# Tuning a minibinder against a cyclophilin-like domain

The target is a cyclophilin-like domain-containing protein from the Terrabacteria group.

Target sequence: MRLRVVIGDTTLTGRLFDNATARDLASQLPMTLTFGDLHGVEKGAPLPRKLSVDGMPAGDDPQVGDLGYWAPDGNLVLYYGDVAYWNGIMRIGHLDGDMDALATLSGDFSATVELVG

Starting minibinder: MEGKIKIDGEWYTEEEAKELVAKKAKETFTLKQFAEFAKDKDKAVEALSKQFKFDDRDDFFLMVDELMRVAKEALQ

Predicted starting complex, target first:
Amino acid sequence: MRLRVVIGDTTLTGRLFDNATARDLASQLPMTLTFGDLHGVEKGAPLPRKLSVDGMPAGDDPQVGDLGYWAPDGNLVLYYGDVAYWNGIMRIGHLDGDMDALATLSGDFSATVELVG
Amino acid sequence: MEGKIKIDGEWYTEEEAKELVAKKAKETFTLKQFAEFAKDKDKAVEALSKQFKFDDRDDFFLMVDELMRVAKEALQ
Repeated sequence: MRLRVVIGDTTLTGRLFDNATARDLASQLPMTLTFGDLHGVEKGAPLPRKLSVDGMPAGDDPQVGDLGYWAPDGNLVLYYGDVAYWNGIMRIGHLDGDMDALATLSGDFSATVELVG
Repeated sequence: MEGKIKIDGEWYTEEEAKELVAKKAKETFTLKQFAEFAKDKDKAVEALSKQFKFDDRDDFFLMVDELMRVAKEALQ
């Protein structure tokens, strides 16, 4: 399942994994969300409701470029740095290419997340 | 435990936690590794996560910053 994240004139493309949390996100797309930086390693946006975590592991150690869900706060996350393992991280997709566009963004930004095709 | 940081099941003040991280770093890492930590936060994140278990992500990243500071100081 292909998706894109549109930030002004920049479009990031990627895929959603085949898991319950990713499917629950997909059921609500498209969405326009406000992302903010956390610790210089991730961009997070609160979702309008928490997603299902049925069948998901307790946590994960995401890779740079992963799309994730931070279950304790109900946030969609774009990982652009290493965050180590944490309970509550759900890996739900992966963005194509390098994350330089994310790493250079400062401050909050609005992005539209949508399915492709 | 306001103002305290929990590391490996024990509570520390911020100053105590910084001392713990600095001591462990000097015992554990080479100057080559310090050079990596000083310029690459991802390397510092990976290294710190292998040495200590934190319950709080903000506390963890506060100590990542301390590891990077210690590394920069050791290279002078």

All the structures and outcomes here are model predictions, and none has been tested in the lab.

## The contacts around target His39 and Asp82

Trial 1 makes two mutations in the binder, K41P and F61Y. Lys41, on helix 3, hydrogen bonds to the backbone of target His39, while Phe61, on helix 4, rests against target His39 and Val41. Per the model, the pair probably impairs recognition of the target severely. The variant has no reliable binding pose, so its new contacts are unknown. Proline could disturb the helix and tyrosine could crowd the interface, but this trial cannot separate the two.

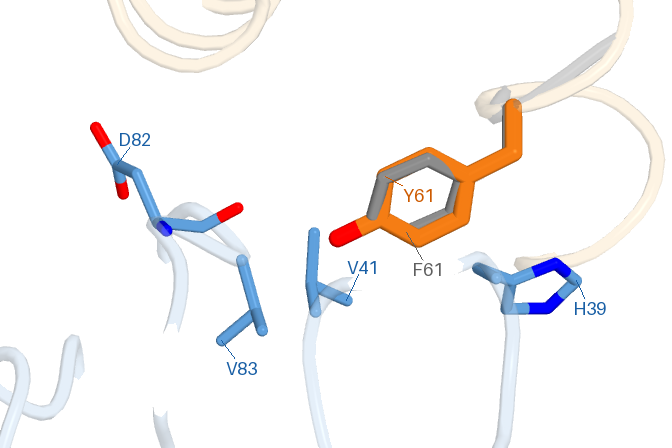
F61Y laid onto the starting pose near target His39 and Val41, with the old side chain in gray, the new one in orange and target residues in blue. Each close-up shows one of several predicted models, with close polar atoms joined by dashes; the text follows the consensus of the predictions, so the two can differ.

Trial 2 tries V45T on helix 3, where the valine sits against target Asp82 and Val83. Predicted engagement is comparable to that of the starting design, which remains the best design so far. Thr45 touches the same two residues. Threonine has nearly the same size and branched shape as valine, which probably explains why its hydroxyl is tolerated.

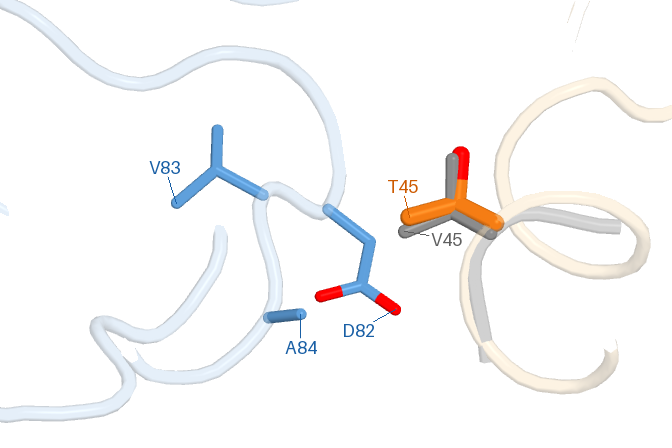
V45T beside target Asp82, Val83 and Ala84.

Trial 3 combines D42Y and F60V. Binder Asp42 lies against target Gly81 and Asp82 and hydrogen bonds to the latter's backbone, while binder Phe60 leans on target Trp86. The prediction places this variant far below the best design so far, and no dependable pose emerges. Tyrosine may be too bulky beside the target loop, valine may be too short to cover the tryptophan, or both.

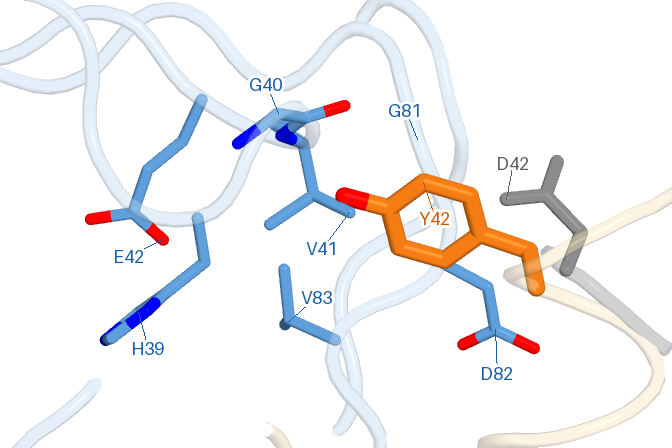
D42Y overlaid on the starting pose, with target residues including Val41, Gly81 and Asp82.

## Helix 4 against target His39, Val41 and Trp86

Trial 4 makes F61E alone, replacing the ring that meets target His39 and Val41. Built from the starting design, this variant is predicted to be a much weaker binder. The model cannot place it with confidence. A likely reason is that glutamate gives up a broad nonpolar contact and brings a charge that is costly to shield from water.

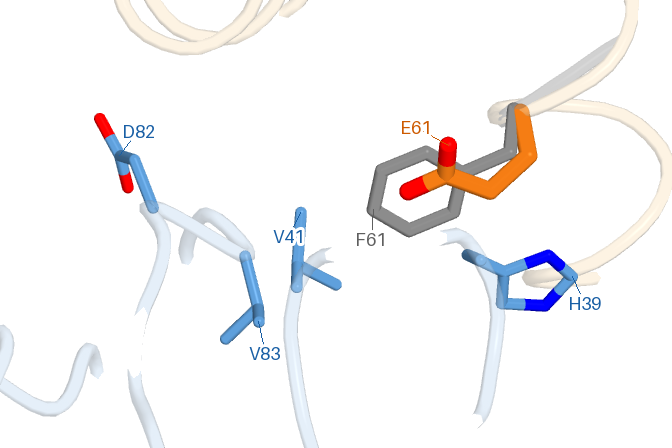
F61E laid onto the starting pose among target His39, Val41, Asp82 and Val83.

Trial 5 puts the opposite charge in place of the same ring, with F61R. If the binder acquires this mutation, the complex is expected to be far less stable. Again the pose is uncertain. Since both charges fare badly, the patch at target His39 and Val41 seems to prefer a nonpolar partner.

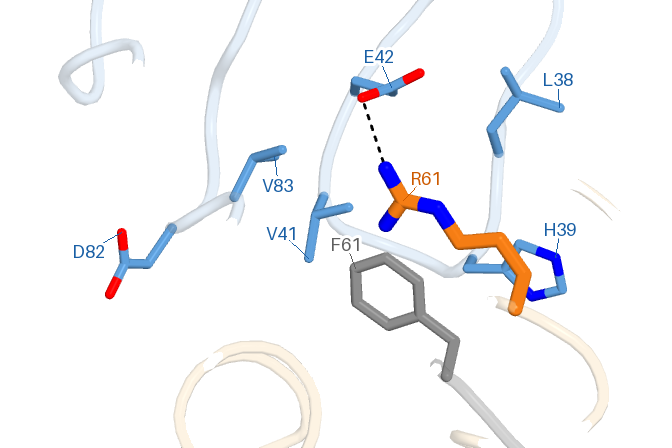
F61R with target His39, Val41, Glu42 and their neighbors.

Trial 6, F61V, offers target His39 and Val41 a small hydrophobic side chain instead of the phenyl ring. According to the model, recognition probably suffers badly, and no clear binding arrangement is found. Being nonpolar is apparently not enough here, as valine lacks both the reach and the flat face of phenylalanine.

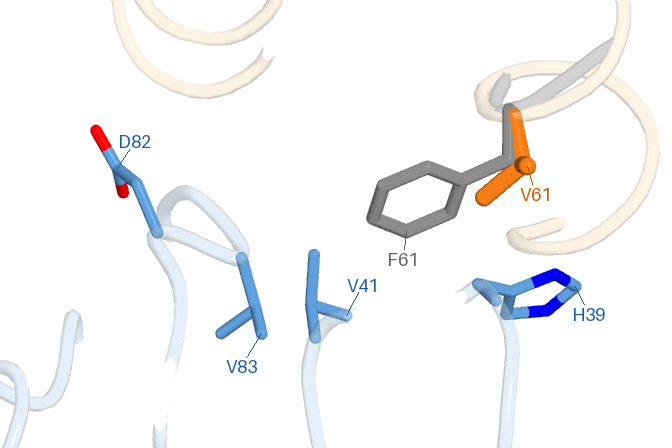
F61V overlaid on the starting pose near target His39, Val41 and Val83.

Trial 7 brings together E46A, D56N and F60V. Binder Glu46 only grazes target Asp82, and Asp56, in the loop before helix 4, only grazes target Trp86, which Phe60 contacts more fully. Computed engagement is greatly reduced relative to the best design so far, with no trustworthy pose. Losing the Phe60 ring is a plausible cause, shared with trial 3, though the other mutations may contribute.

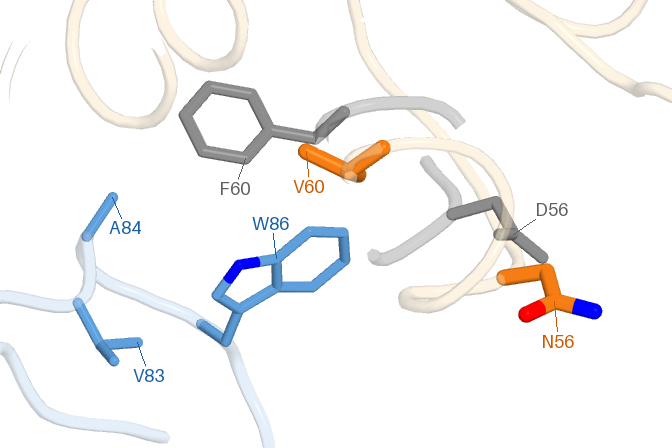
F60V and D56N near target Val83, Ala84 and Trp86.

Trial 8 tests F61Y by itself, adding a hydroxyl to the ring that lies on target His39 and Val41. The model ranks it far below the best design so far and cannot settle on a pose. The hydroxyl may not fit, or may be buried without a hydrogen bond partner. This mutation alone could account for trial 1, so the effect of K41P remains unknown.

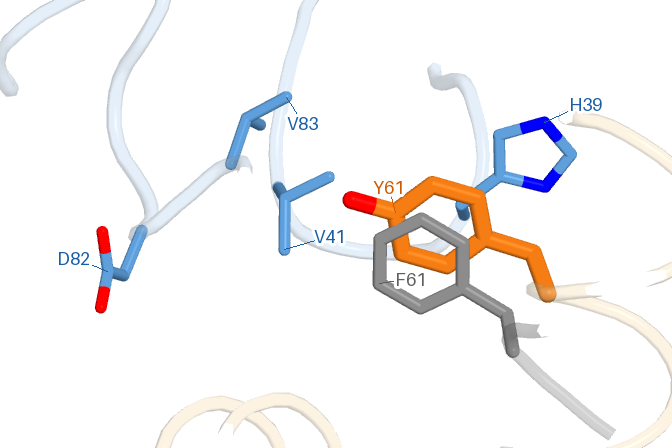
F61Y among target His39, Val41, Asp82 and Val83.

## Along the target loop from Gly81 to Trp86

Trial 9 pairs D42K with F54M. Binder Asp42 touches target Gly81 and bonds to the Asp82 backbone, while the binder's loop residue Phe54 brushes target Trp86. The resulting variant is predicted to be the weaker binder, though the drop is less severe than in trial 8. Without a reliable pose, the contacts cannot show which mutation is responsible.

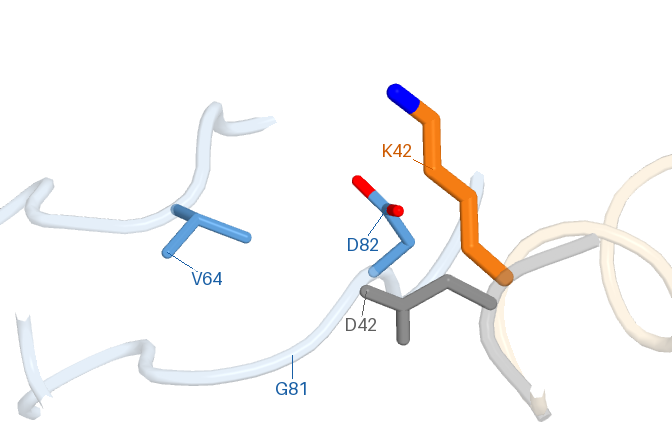
D42K beside target Val64, Gly81 and Asp82.

Trial 10 makes E46Y, D56F and F60V. The binder's two acidic residues have only glancing contacts, Glu46 with target Asp82 and Asp56 with target Trp86, whereas Phe60 sits against that tryptophan. With these mutations, the complex is expected to be much less stable, and its geometry is unresolved. If losing Phe60 is the problem, new aromatic rings at these other positions do not make up for it.

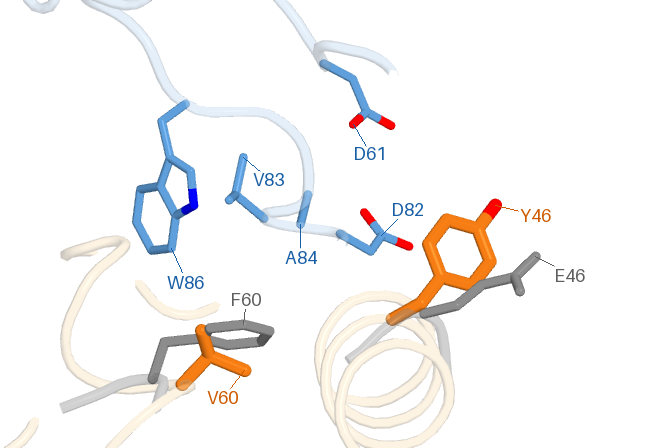
E46Y and F60V laid onto the starting pose, with target residues including Asp82 and Trp86.

Trial 11 combines V45Y, F61Y and A74E. Binder Val45 contacts target Asp82 and Val83, Phe61 contacts target His39 and Val41, and Ala74 has no consistent contact with the target. The model suggests that this set probably impairs recognition greatly. It gives no convincing pose. F61Y is damaging enough alone that little can be learned about its two companions.

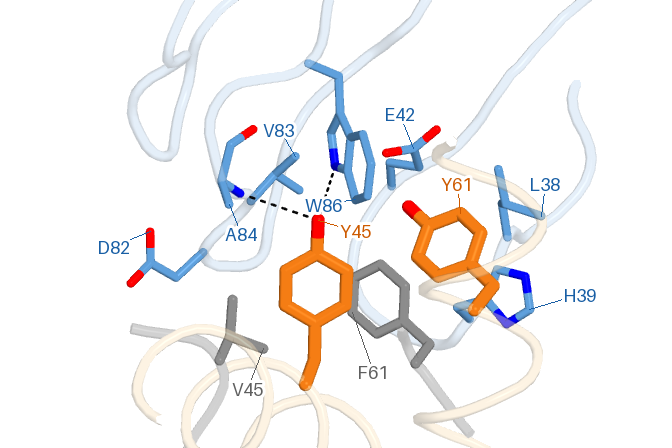
V45Y and F61Y with target residues including His39, Asp82, Val83 and Trp86.

## The binder's loop and the start of helix 4

Trial 12 introduces D55W and D58L. Binder Asp55 lightly touches target Trp86, and Asp58 both rests on target His39 and hydrogen bonds to it. Predicted engagement falls far short of the best design so far, and the variant cannot be placed reliably. Leucine's side chain cannot make that hydrogen bond, which may explain the loss, although a bulky tryptophan in the loop could also interfere.

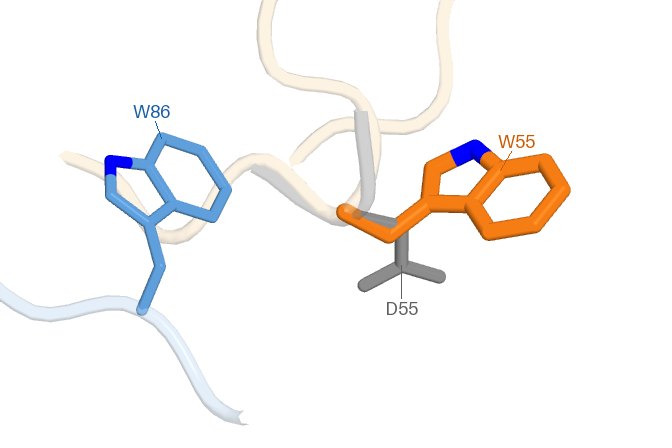
D55W overlaid on the starting pose next to target Trp86.

Trial 13 makes D55I and R57I. Binder Asp55 skims target Trp86, while Arg57 forms a salt bridge with target Glu42 and lies against target Trp70 and Trp86. The prediction puts this pair above the starting design, and both mutations are carried forward in the new best design so far.

Ile55 still only skims Trp86. Ile57 gives up the salt bridge, keeps both tryptophan contacts and adds one with target His39. A compact hydrophobic side chain may suit this aromatic patch better than a flexible, charged one, especially as salt bridges near water often contribute little. The contacts point to position 57, but neither mutation is tested alone.

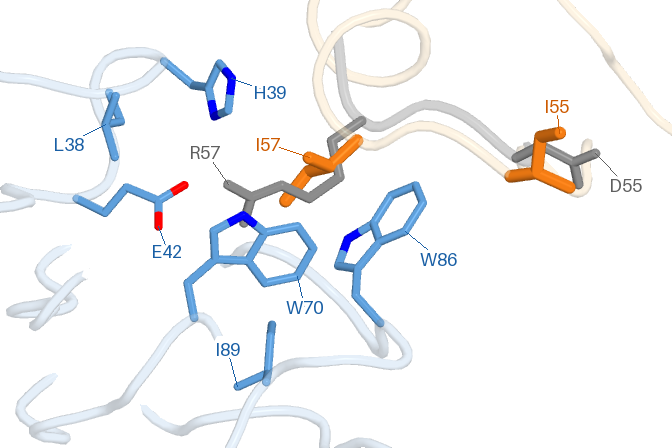
R57I and D55I with target residues including His39, Glu42, Trp70 and Trp86.

## Helix 3 opposite target Asp82

Trial 14 applies K41N, D42N and I55M to this new design. Binder Lys41 and Asp42 hydrogen bond to the target backbone at His39 and Asp82, respectively, and Ile55 has a marginal contact with target Trp86. The variant is predicted to bind far more weakly than its parent, with no well-defined pose. Asparagine may be too short to replace lysine's bond, but three simultaneous mutations leave the cause open.

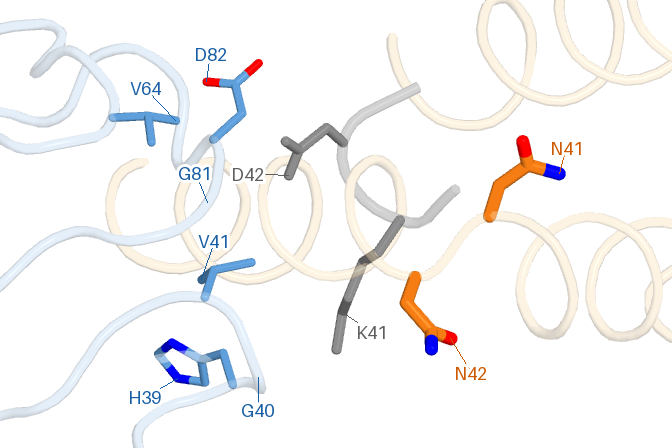
D42N and K41N laid onto the parent design's pose near target His39, Gly81 and Asp82.

Trial 15 makes only D42S, shortening the side chain that meets target Gly81 and Asp82. Once the binder acquires it, the complex is expected to be more stable, so Ser42 joins the best design so far. Serine keeps the contact with Asp82 and the hydrogen bond to its backbone, though the Gly81 contact goes. The gain probably comes from preserving that bond with a small residue while removing a negative charge next to the target's own aspartate.

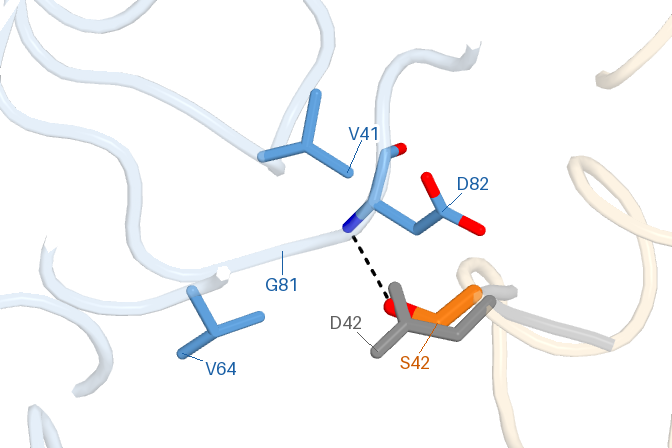
D42S near target Val41, Val64, Gly81 and Asp82.

Trial 16 combines E46K, S49A and I55D, which restores the loop's original aspartate. In the current binder, Glu46 has no lasting target contact, Ser49 grazes target Ala84, and Ile55 grazes target Trp86. Per the model, the trio probably enhances recognition, and all three are carried forward.

Lys46 now lies against target Asp82 and forms a salt bridge with it, while the contacts at positions 49 and 55 stay slight. The charge reversal is the likeliest source of the gain, although alanine may also help by favoring the helix. Since the design improves without Ile55, that isoleucine appears dispensable.

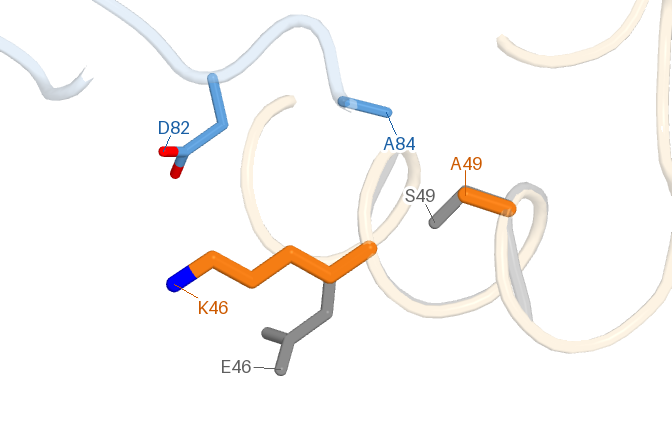
E46K and S49A opposite target Asp82 and Ala84.

## The side chains around target Asp82 and Val83

Trial 17 tries V45M, lengthening the binder side chain that sits on target Asp82 and Val83. Modelled engagement is sharply reduced relative to the best design so far. Met45 keeps both contacts and also reaches target Ala84, but binder Ser42 loses its hydrogen bond to the Asp82 backbone. The larger residue may nudge helix 3 away from the target loop, so that the added contact comes at the cost of a more valuable one.

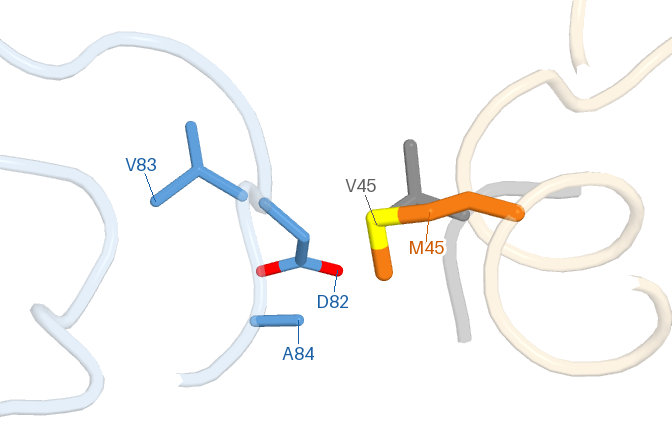
V45M beside target Asp82, Val83 and Ala84.

Trial 18 changes two neighboring binder rings with F60Y and F61L. Phe60 rests on target Trp86, and Phe61 by now touches target Val83 as well as His39 and Val41. The model places the pair far below the best design so far and finds no secure pose. A poor fit for leucine would agree with the other results at position 61, but the hydroxyl added at position 60 may also matter.

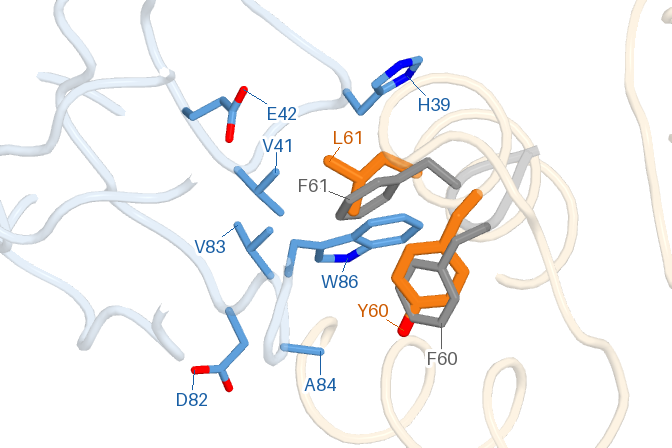
F61L and F60Y with target residues including His39, Val41, Val83 and Trp86.

Trial 19 makes S42K. In the best design so far, binder Ser42 nestles against target Asp82 and hydrogen bonds to both its backbone and its side chain. The lysine variant is predicted to be a much weaker binder. Lys42 still touches Asp82, but both hydrogen bonds vanish and no salt bridge replaces them. A short, well-placed polar group seems to matter more here than an opposite charge.

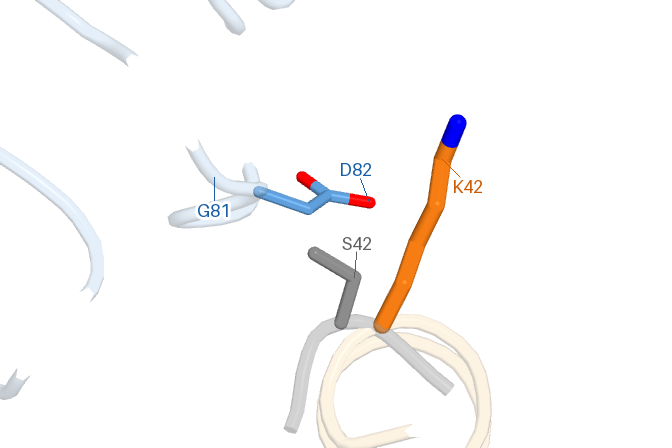
S42K next to target Gly81 and Asp82.

## The whole interface

The best design overall comes from trial 16 and is predicted to bind far better than the start, with a confidently modelled interface. Its net mutations are D42S, E46K, S49A and R57I.

Final sequence: MEGKIKIDGEWYTEEEAKELVAKKAKETFTLKQFAEFAKDKSKAVKALAKQFKFDDIDDFFLMVDELMRVAKEALQ

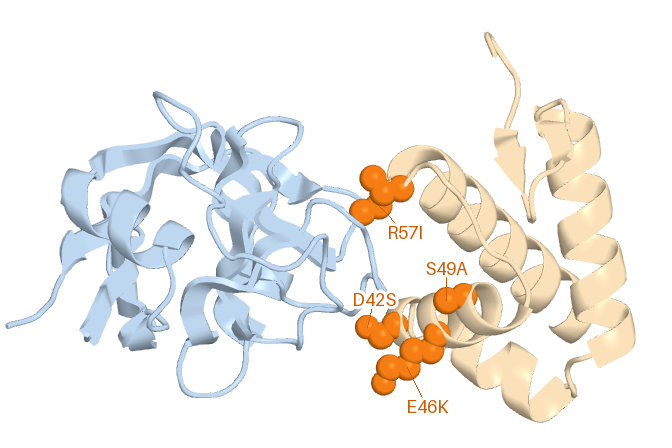
The final complex, with the target in pale blue, the binder in pale orange and the side chains that differ from the start as orange spheres.

On binder helix 4, the predictions favor a hydrophobic face. The clearest preference is for phenylalanine at position 61, against target His39, Val41 and Val83, where glutamate, arginine, valine and even tyrosine each do much worse. Ile57 covers target His39, Trp70 and Trp86, and binder Phe60 and the loop's Phe54 also meet Trp86. These residues look worth keeping, as do binder Lys41 and Asp58, which hydrogen bond to target His39, although all five positions are only ever changed alongside others.

On helix 3, the predictions favor a close fit to the target loop around Asp82. That means a small, neutral hydrogen bonding residue such as serine at position 42, a compact valine or threonine at 45, and probably a lysine at 46 to pair with the target's acid. They disfavor long side chains at 42 and 45, even ones that offer an extra contact or a complementary charge.